# Side-chain preferences of a minibinder against ALG13

The target was the UDP-N-acetylglucosamine transferase subunit ALG13 from Bacillota, with the sequence: MIFVTLGSQKFQFNRILKEIDYLIEKNVIQEKVFAQIGASTYSPKLYEYKNFLNQNEFNQIMNQSSLVITHAGTGAIITALKSHKKVIAIPRLCKYNEHVDDHQLQILEVFTSQNYIYGITDIKKLEEALIAIKKKNFCEFKSNNLKFLEDLEKELL

The starting design was an 87-residue minibinder: SKYKRAFTKIYNRLQRQKKMLQKLYRENDNPRYHSIVDILVKVIDKAKRETAAAYNAVADKTDDELDDIVENLESYVQDVVLLAILL

In silico complex, binder last:
Amino acid sequence: MIFVTLGSQKFQFNRILKEIDYLIEKNVIQEKVFAQIGASTYSPKLYEYKNFLNQNEFNQIMNQSSLVITHAGTGAIITALKSHKKVIAIPRLCKYNEHVDDHQLQILEVFTSQNYIYGITDIKKLEEALIAIKKKNFCEFKSNNLKFLEDLEKELL
Amino acid sequence: SKYKRAFTKIYNRLQRQKKMLQKLYRENDNPRYHSIVDILVKVIDKAKRETAAAYNAVADKTDDELDDIVENLESYVQDVVLLAILL
């Protein structure tokens, strides 16, 4: 099963949902798809979806998934990596009214450049990513520097 | 104004995070840490510029707009912490 998760942000991410319908219709995607679509206004036609998931629902769907397609939100990516899933991430972009700014491009750069995820910016590259990710190997995600994280978290307070 | 105080607080947090990351950079020879810190410093510097711009634009915006801007900029501070998990 492919899990599509767009987070709980108040902006739509319709371009990813439309491309997934197109790729199902084209038989590029033959697996079952479930999507958490958030505040998106496009309703998927060929796959199951829900606007929002509670933590238990999210964890159950994540555990059943073989691949995660997500936005370039830091929390979404880390959650998928902690569950040992391969990740395709697409950044929310201001020019498409998906976010107030292009901050997710910087997040995408971090995870992609360190070989944790398959990052794309052009949604038309999703077909290529779905084919290529089957043969890609990524860095194993593990908790690294707990002490530094604790010190950095104190600066949030 | 409460918004100017909020933006000052966010800016100061970002600067402290930057200093902590720059210290890690200087104390470590690992090229992977250097690459990640370079990206994180770029995230912080962009957020600092946006915070300063928001501070200077408070009079030109509604409370609803300012609430959204504060929320977005606070998420940058959170993202720096979460991305540091890669170190």
């Amino acid at each position: 099963m492919i899990f599509v998760t767009l987070g709980s942000q108040k902006f739509q991410f319709n371009r990813i949902l439309k491309e997934i319908d197109y790729l199902i219709e084209k038989n590029v995607i033959q697996e079952k798809v479930f999507a958490q679509i958030g505040a998106s206004t496009y309703s998927p036609k060929l796959y199951e979806y829900k606007n929002f998931l509670n933590q238990n629902e999210f964890n159950q769907i994540m555990n059943q998934s073989s691949l995660v397609i997500t936005h370039a939100g830091t929390g979404a990516i880390i959650t998928a990596l902690k569950s040992h899933k391969k990740v395709i991430a697409i950044p929310r972009l201001c020019k498409y009214n998906e976010h107030v700014d292009d901050h997710q491009l910087q997040i995408l750069e971090v995870f992609t450049s360190q070989n944790y995820i398959y990052g794309i910016t052009d949604i038309k590259k999703l077909e290529e990513a779905l084919i290529a990710i089957k043969k890609k190997n990524f860095c194993e995600f593990k908790s690294n520097n707990l002490k530094f994280l604790e010190d950095l978290e104190k600066e949030l307070l | 104004s409460k918004y100017k105080r909020a933006f000052t607080k966010i800016y100061n947090r970002l600067q402290r995070q930057k200093k902590m990351l720059q210290k890690l950079y200087r104390e470590n020879d690992n090229p992977r840490y250097h690459s990640i810190v370079d990206i994180l410093v770029k995230v912080i510097d962009k957020a600092k510029r946006e915070t300063a711009a928001a501070y200077n634009a408070v009079a030109d915006k509604t409370d609803d707009e300012l609430d959204d801007i504060v929320e977005n900029l606070e998420s940058y501070v959170q993202d720096v912490v979460l991305l540091a998990i890669l170190l």

The site combined a largely hydrophobic helix near the target's C-terminus, bearing Phe148, Leu152 and Leu156, with a more polar stretch from Val100 to Tyr116. Binder helix 1 lay against the former and helix 2 against the latter, while helix 3 reached both. All structures and outcomes described here were computed, not measured.

## 1. Q17M

With Q17M, in helix 1, the binder was predicted to bind about as well as before. Gln17 had rested against target Leu152, and the less polar methionine kept that contact while also reaching Glu155. However, binder Met20 lost touch with target Glu155, and binder Val77 with target Leu156, suggesting that packing was merely redistributed. Gln17 was retained.

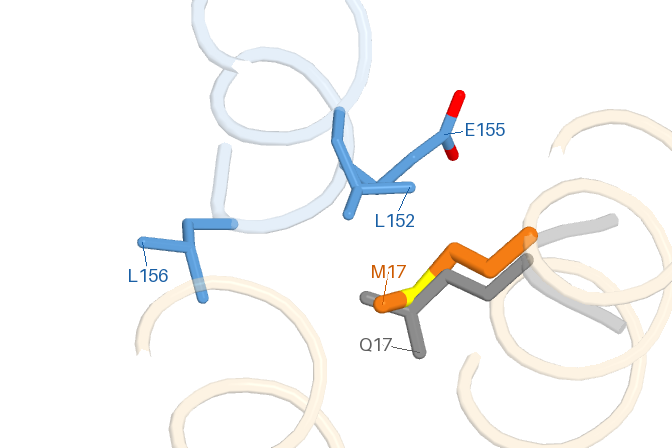
Q17M, with the old side chain in gray, the new one in orange, and target Leu152, Glu155 and Leu156 in blue. These views use one predicted model apiece and draw its polar contacts as dashes; the text goes by what most predictions agree on, which may be fewer bonds.

## 2. L24F

According to the model, L24F probably raised affinity for the target. Leu24, in helix 1, had touched target Phe148, whereas phenylalanine met both Phe148 and Asn145. Binder Tyr33 and the backbone of binder Leu87 also gained hydrogen bonds to that asparagine. The broader aromatic side chain plausibly covered this surface more fully, and the mutation was carried forward.

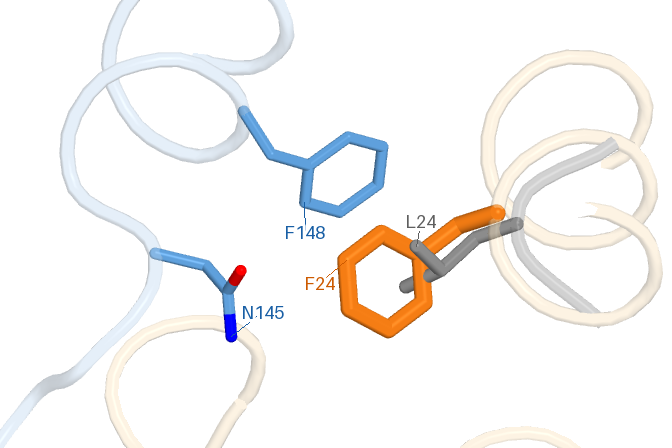
L24F beside target Asn145 and Phe148.

## 3. L87Q

When L87Q was introduced, the best design so far remained the better predicted binder by a wide margin. The binder's terminal Leu87 had lain against target Phe148, with its backbone hydrogen-bonded to Asn145. The mutant could not be placed reliably on the target, so its contacts were unknown, although a polar amide would presumably suit the Phe148 ring poorly. Leucine was kept.

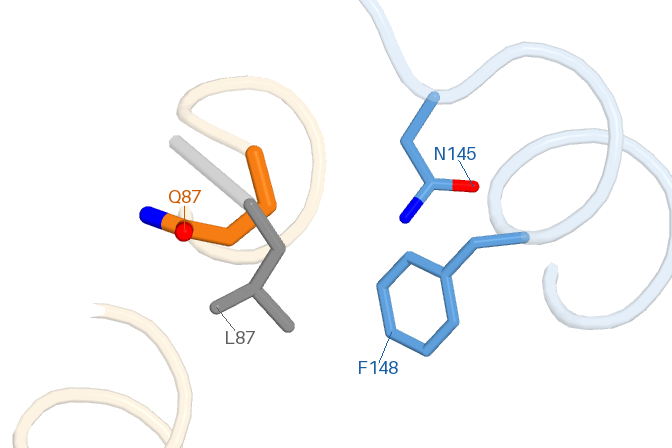
L87Q with target Asn145 and Phe148.

## 4. L21W

Swapping in L21W left a far weaker binder in the prediction. Leu21, in helix 1, was another partner of target Phe148. Tryptophan is also hydrophobic but may have been too bulky for the space, an inference that could not be checked because no trustworthy binding arrangement emerged. The mutation was discarded.

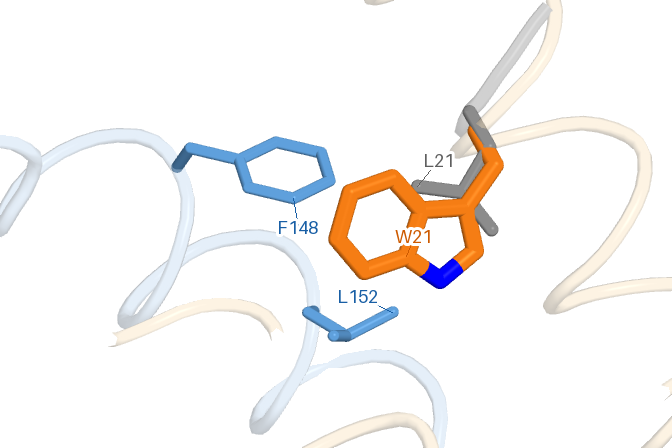
L21W with target Phe148 and Leu152.

## 5. Y76R

As for Y76R, in helix 3, predicted binding ended up about the same. Tyr76 had hydrogen-bonded to target Asp101 and leaned against His103. Arginine stayed against His103 and bonded to it, but formed no salt bridge with Asp101, while binder Asp79 lost its own bond to the histidine. These changes apparently balanced out, and arginine was not adopted.

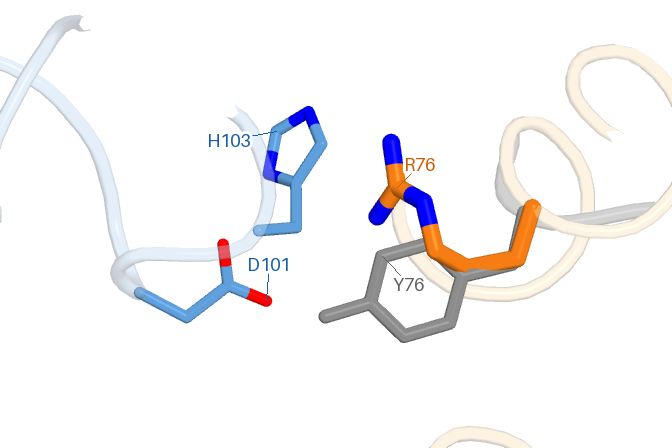
Y76R near target Asp101 and His103.

## 6. Y76K

The model indicated that Y76K probably increased affinity. Lysine preserved the tyrosine's contact with target His103 and replaced the hydrogen bond to Asp101 with a salt bridge. Elsewhere, binder Met20 gained contact with target Phe148. Since arginine had brought no benefit, positive charge alone seemed insufficient; what likely mattered was placing it where it paired with the carboxylate. Lys76 was carried forward alongside Phe24.

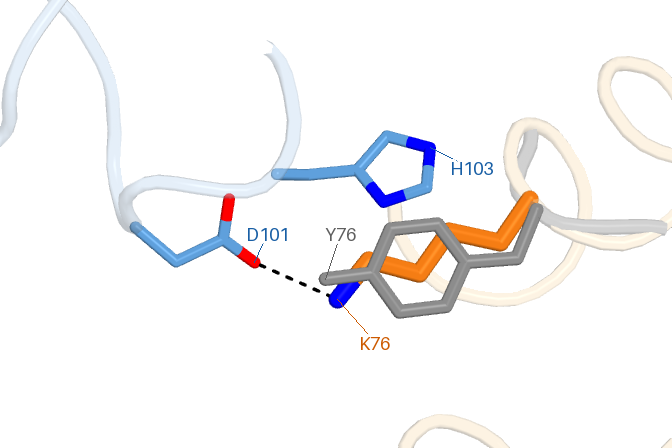
Y76K near target Asp101 and His103.

## 7. I39Q

Once I39Q was made, the best design so far was greatly outperformed in predicted binding. Ile39, in helix 2, had touched target Glu109 and Val110. Glutamine kept the Val110 contact and added hydrogen bonds to target Ser113 and Gln114, and binder Ser35 also bonded to Gln114. Glutamine appeared to suit this mixed surface, offering methylene groups to the valine and an amide to its polar neighbours. This mutant became the best design so far.

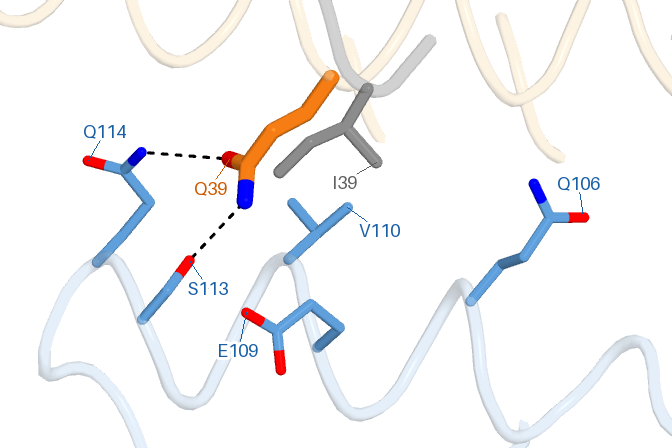
I39Q among target Gln106, Glu109, Val110, Ser113 and Gln114.

## 8. R13K

Introducing R13K in helix 1 gave an equally good predicted binder. Both side chains lay against target Leu156, and the hydrogen bond to the target backbone simply moved from Glu155 to Leu156. Either long, basic residue seemed able to serve the end of this target helix, and Arg13 stayed.

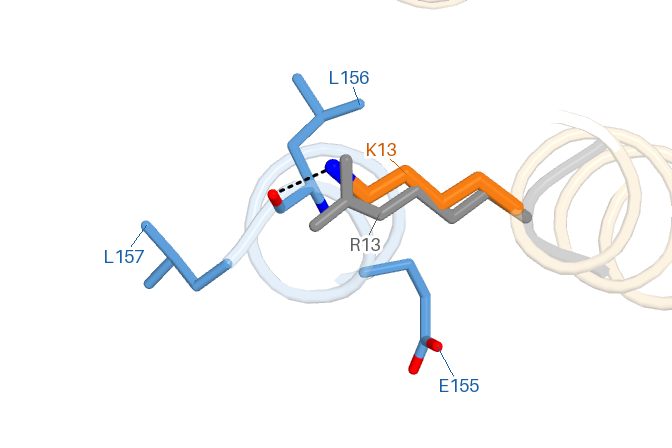
R13K beside target Glu155, Leu156 and Leu157.

## 9. A53D

With A53D, the binder was expected to bind much as it had. Neither alanine nor aspartate made a persistent contact with the target from this helix 2 position, which probably explained why the added charge mattered little. Alanine was retained.

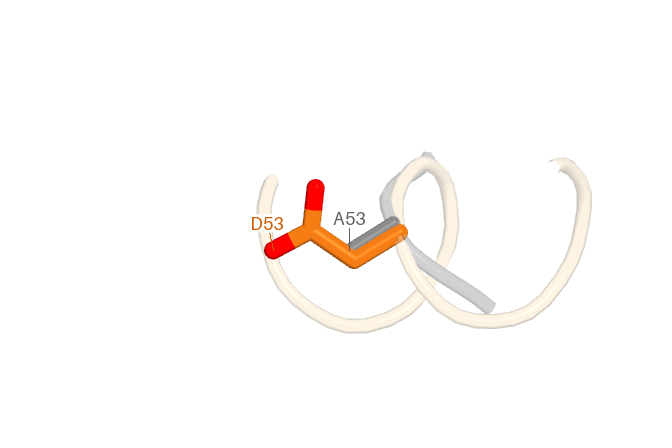
A53D, with no target residue near enough to be drawn.

## 10. R16N

In the model, R16N probably left affinity unaltered. Arg16, in helix 1, had lain along target Glu155 and formed a salt bridge with it, whereas the shorter, neutral asparagine offered a hydrogen bond. This charge pair thus appeared dispensable, at least while a polar contact remained. The mutation was not taken forward.

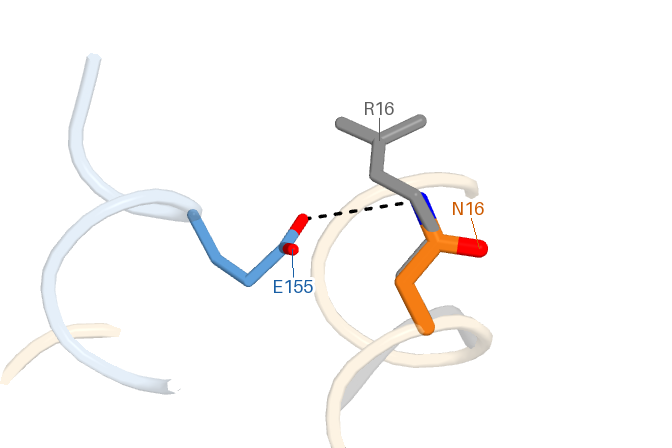
R16N next to target Glu155.

## 11. V43I

When V43I was applied, the best design so far was matched in computed binding. Valine and isoleucine both met target Gln106 from helix 2, so the extra carbon found no new partner. A backbone hydrogen bond appeared between binder Leu87 and target Asn145 without evident benefit. Val43 remained.

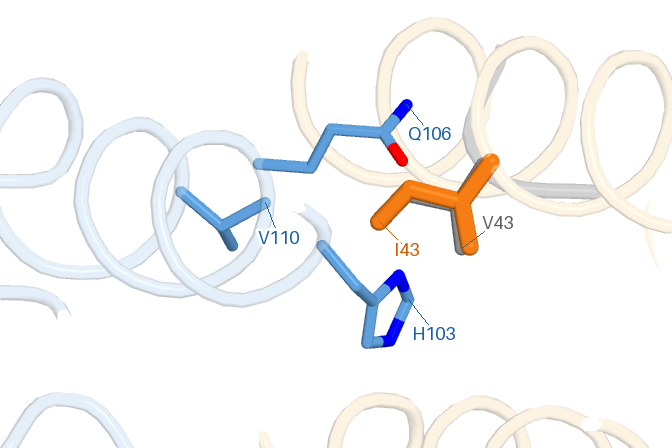
V43I with target His103, Gln106 and Val110.

## 12. V81Y

Swapping in V81Y left predicted binding about as strong. Val81, in helix 3, had contacted target Leu152, Glu153 and Leu156, and tyrosine added Leu149. Meanwhile binder Met20, Val77 and Ile85 lost contact with target Phe148, Leu156 and Ile78, respectively. The ring seemed to fit at the expense of other packing, and valine was kept.

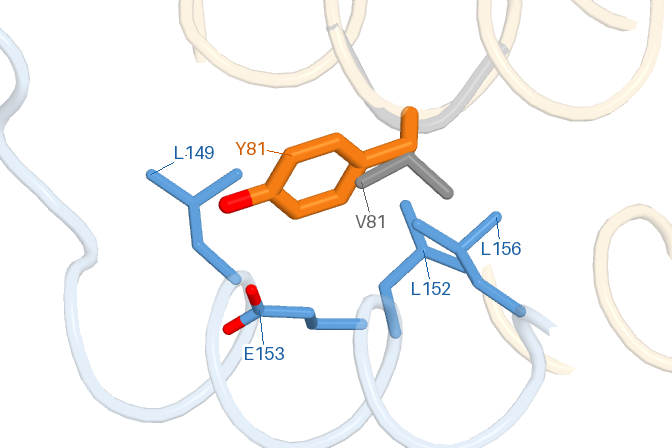
V81Y among target Leu149, Leu152, Glu153 and Leu156.

## 13. F24L

As for F24L, which restored the starting residue, the binder was predicted to bind worse. Phe24 had touched target Asn145 and Phe148, but leucine now held no stable contact. Hydrogen bonds from binder Tyr33, Ile85 and Leu87 to the target's Ser143–Asn145 loop also disappeared. Together with L24F, this suggested that the ring helped seat the binder against that loop. Phe24 was retained.

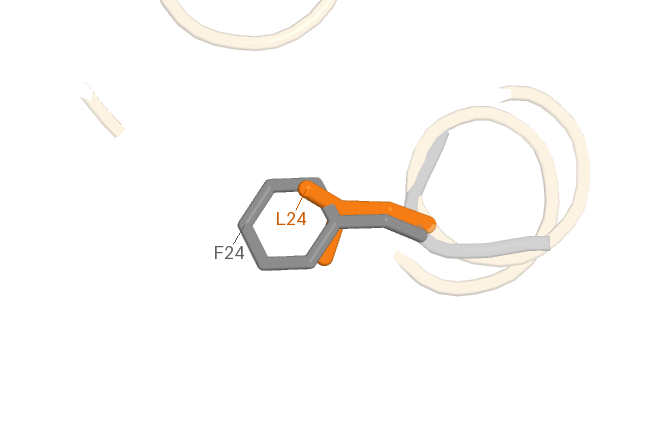
F24L, with the previous binder superimposed on the new pose and no target residue close enough to be drawn.

## 14. L83W

By the model's estimate, L83W probably lowered affinity sharply. Leu83, in helix 3, had nestled among target Thr74, Ile107, Val110 and Phe111. Tryptophan met only Gln106 and Val110, and other losses included the contact between binder Asp79 and target Ile107. The indole was most likely too large for this mainly hydrophobic pocket, and Leu83 stayed.

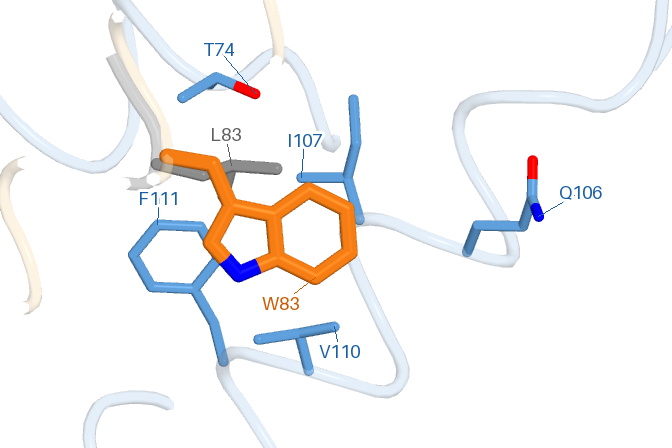
L83W with target Thr74, Gln106, Ile107, Val110 and Phe111.

## 15. Q39Y

With Q39Y in place, the mutant fell far behind the best design so far in predicted binding. Tyrosine kept the contact with target Val110, touched Gln106 and bonded to its backbone, but gave up glutamine's hydrogen bonds to Ser113 and Gln114. Binder Leu83 also parted from target Val110. Isoleucine had lacked the same bonds, so these particular partners seemed more important than hydrogen bonding in general. Gln39 was kept.

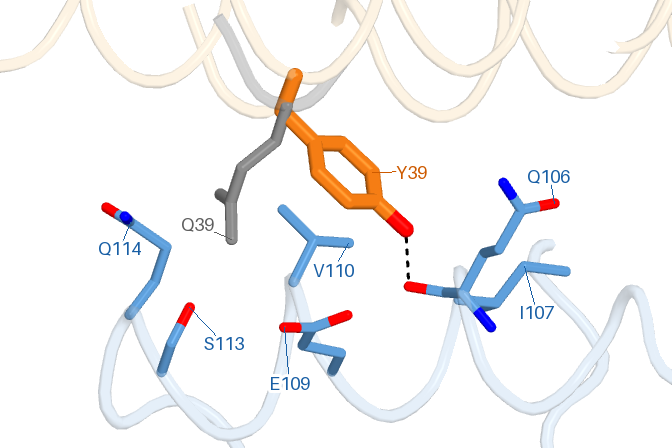
Q39Y among target Gln106, Ile107, Glu109, Val110, Ser113 and Gln114.

## The final design and the target's preferences

The best design overall carried L24F, I39Q and Y76K, and was predicted to bind far better than the start. Its sequence was: SKYKRAFTKIYNRLQRQKKMLQKFYRENDNPRYHSIVDQLVKVIDKAKRETAAAYNAVADKTDDELDDIVENLESKVQDVVLLAILL

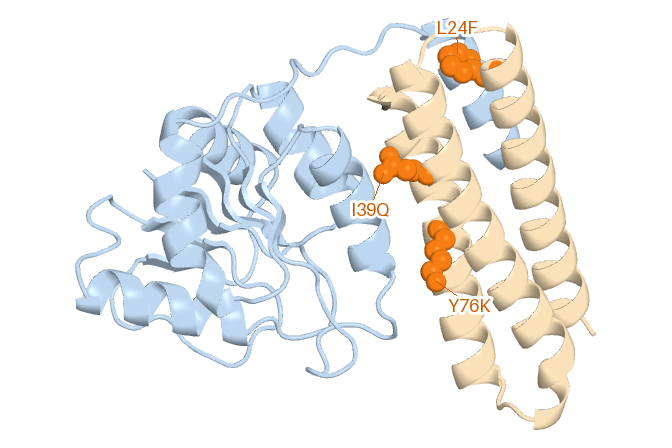
The final complex, with the target in pale blue, the binder in pale orange and the side chains that differ from the start as orange spheres.

Around target Phe148, the predictions favored a hydrophobic cluster, with phenylalanine at binder position 24 and leucines at 21 and 87. They also favored leucine at 83, in the pocket lined by target Ile107, Val110 and Phe111. On the polar side they rewarded specific pairings: glutamine at binder position 39 for target Ser113 and Gln114, and lysine at 76 for target Asp101. Binder positions 13, 16, 17, 43, 53 and 81 each tolerated the one alternative tried, without gain. The changes to avoid, on these predictions, were tryptophan at 21 or 83, glutamine at 87, loss of the ring at 24, and residues at 39 that left target Ser113 and Gln114 without its hydrogen bonds.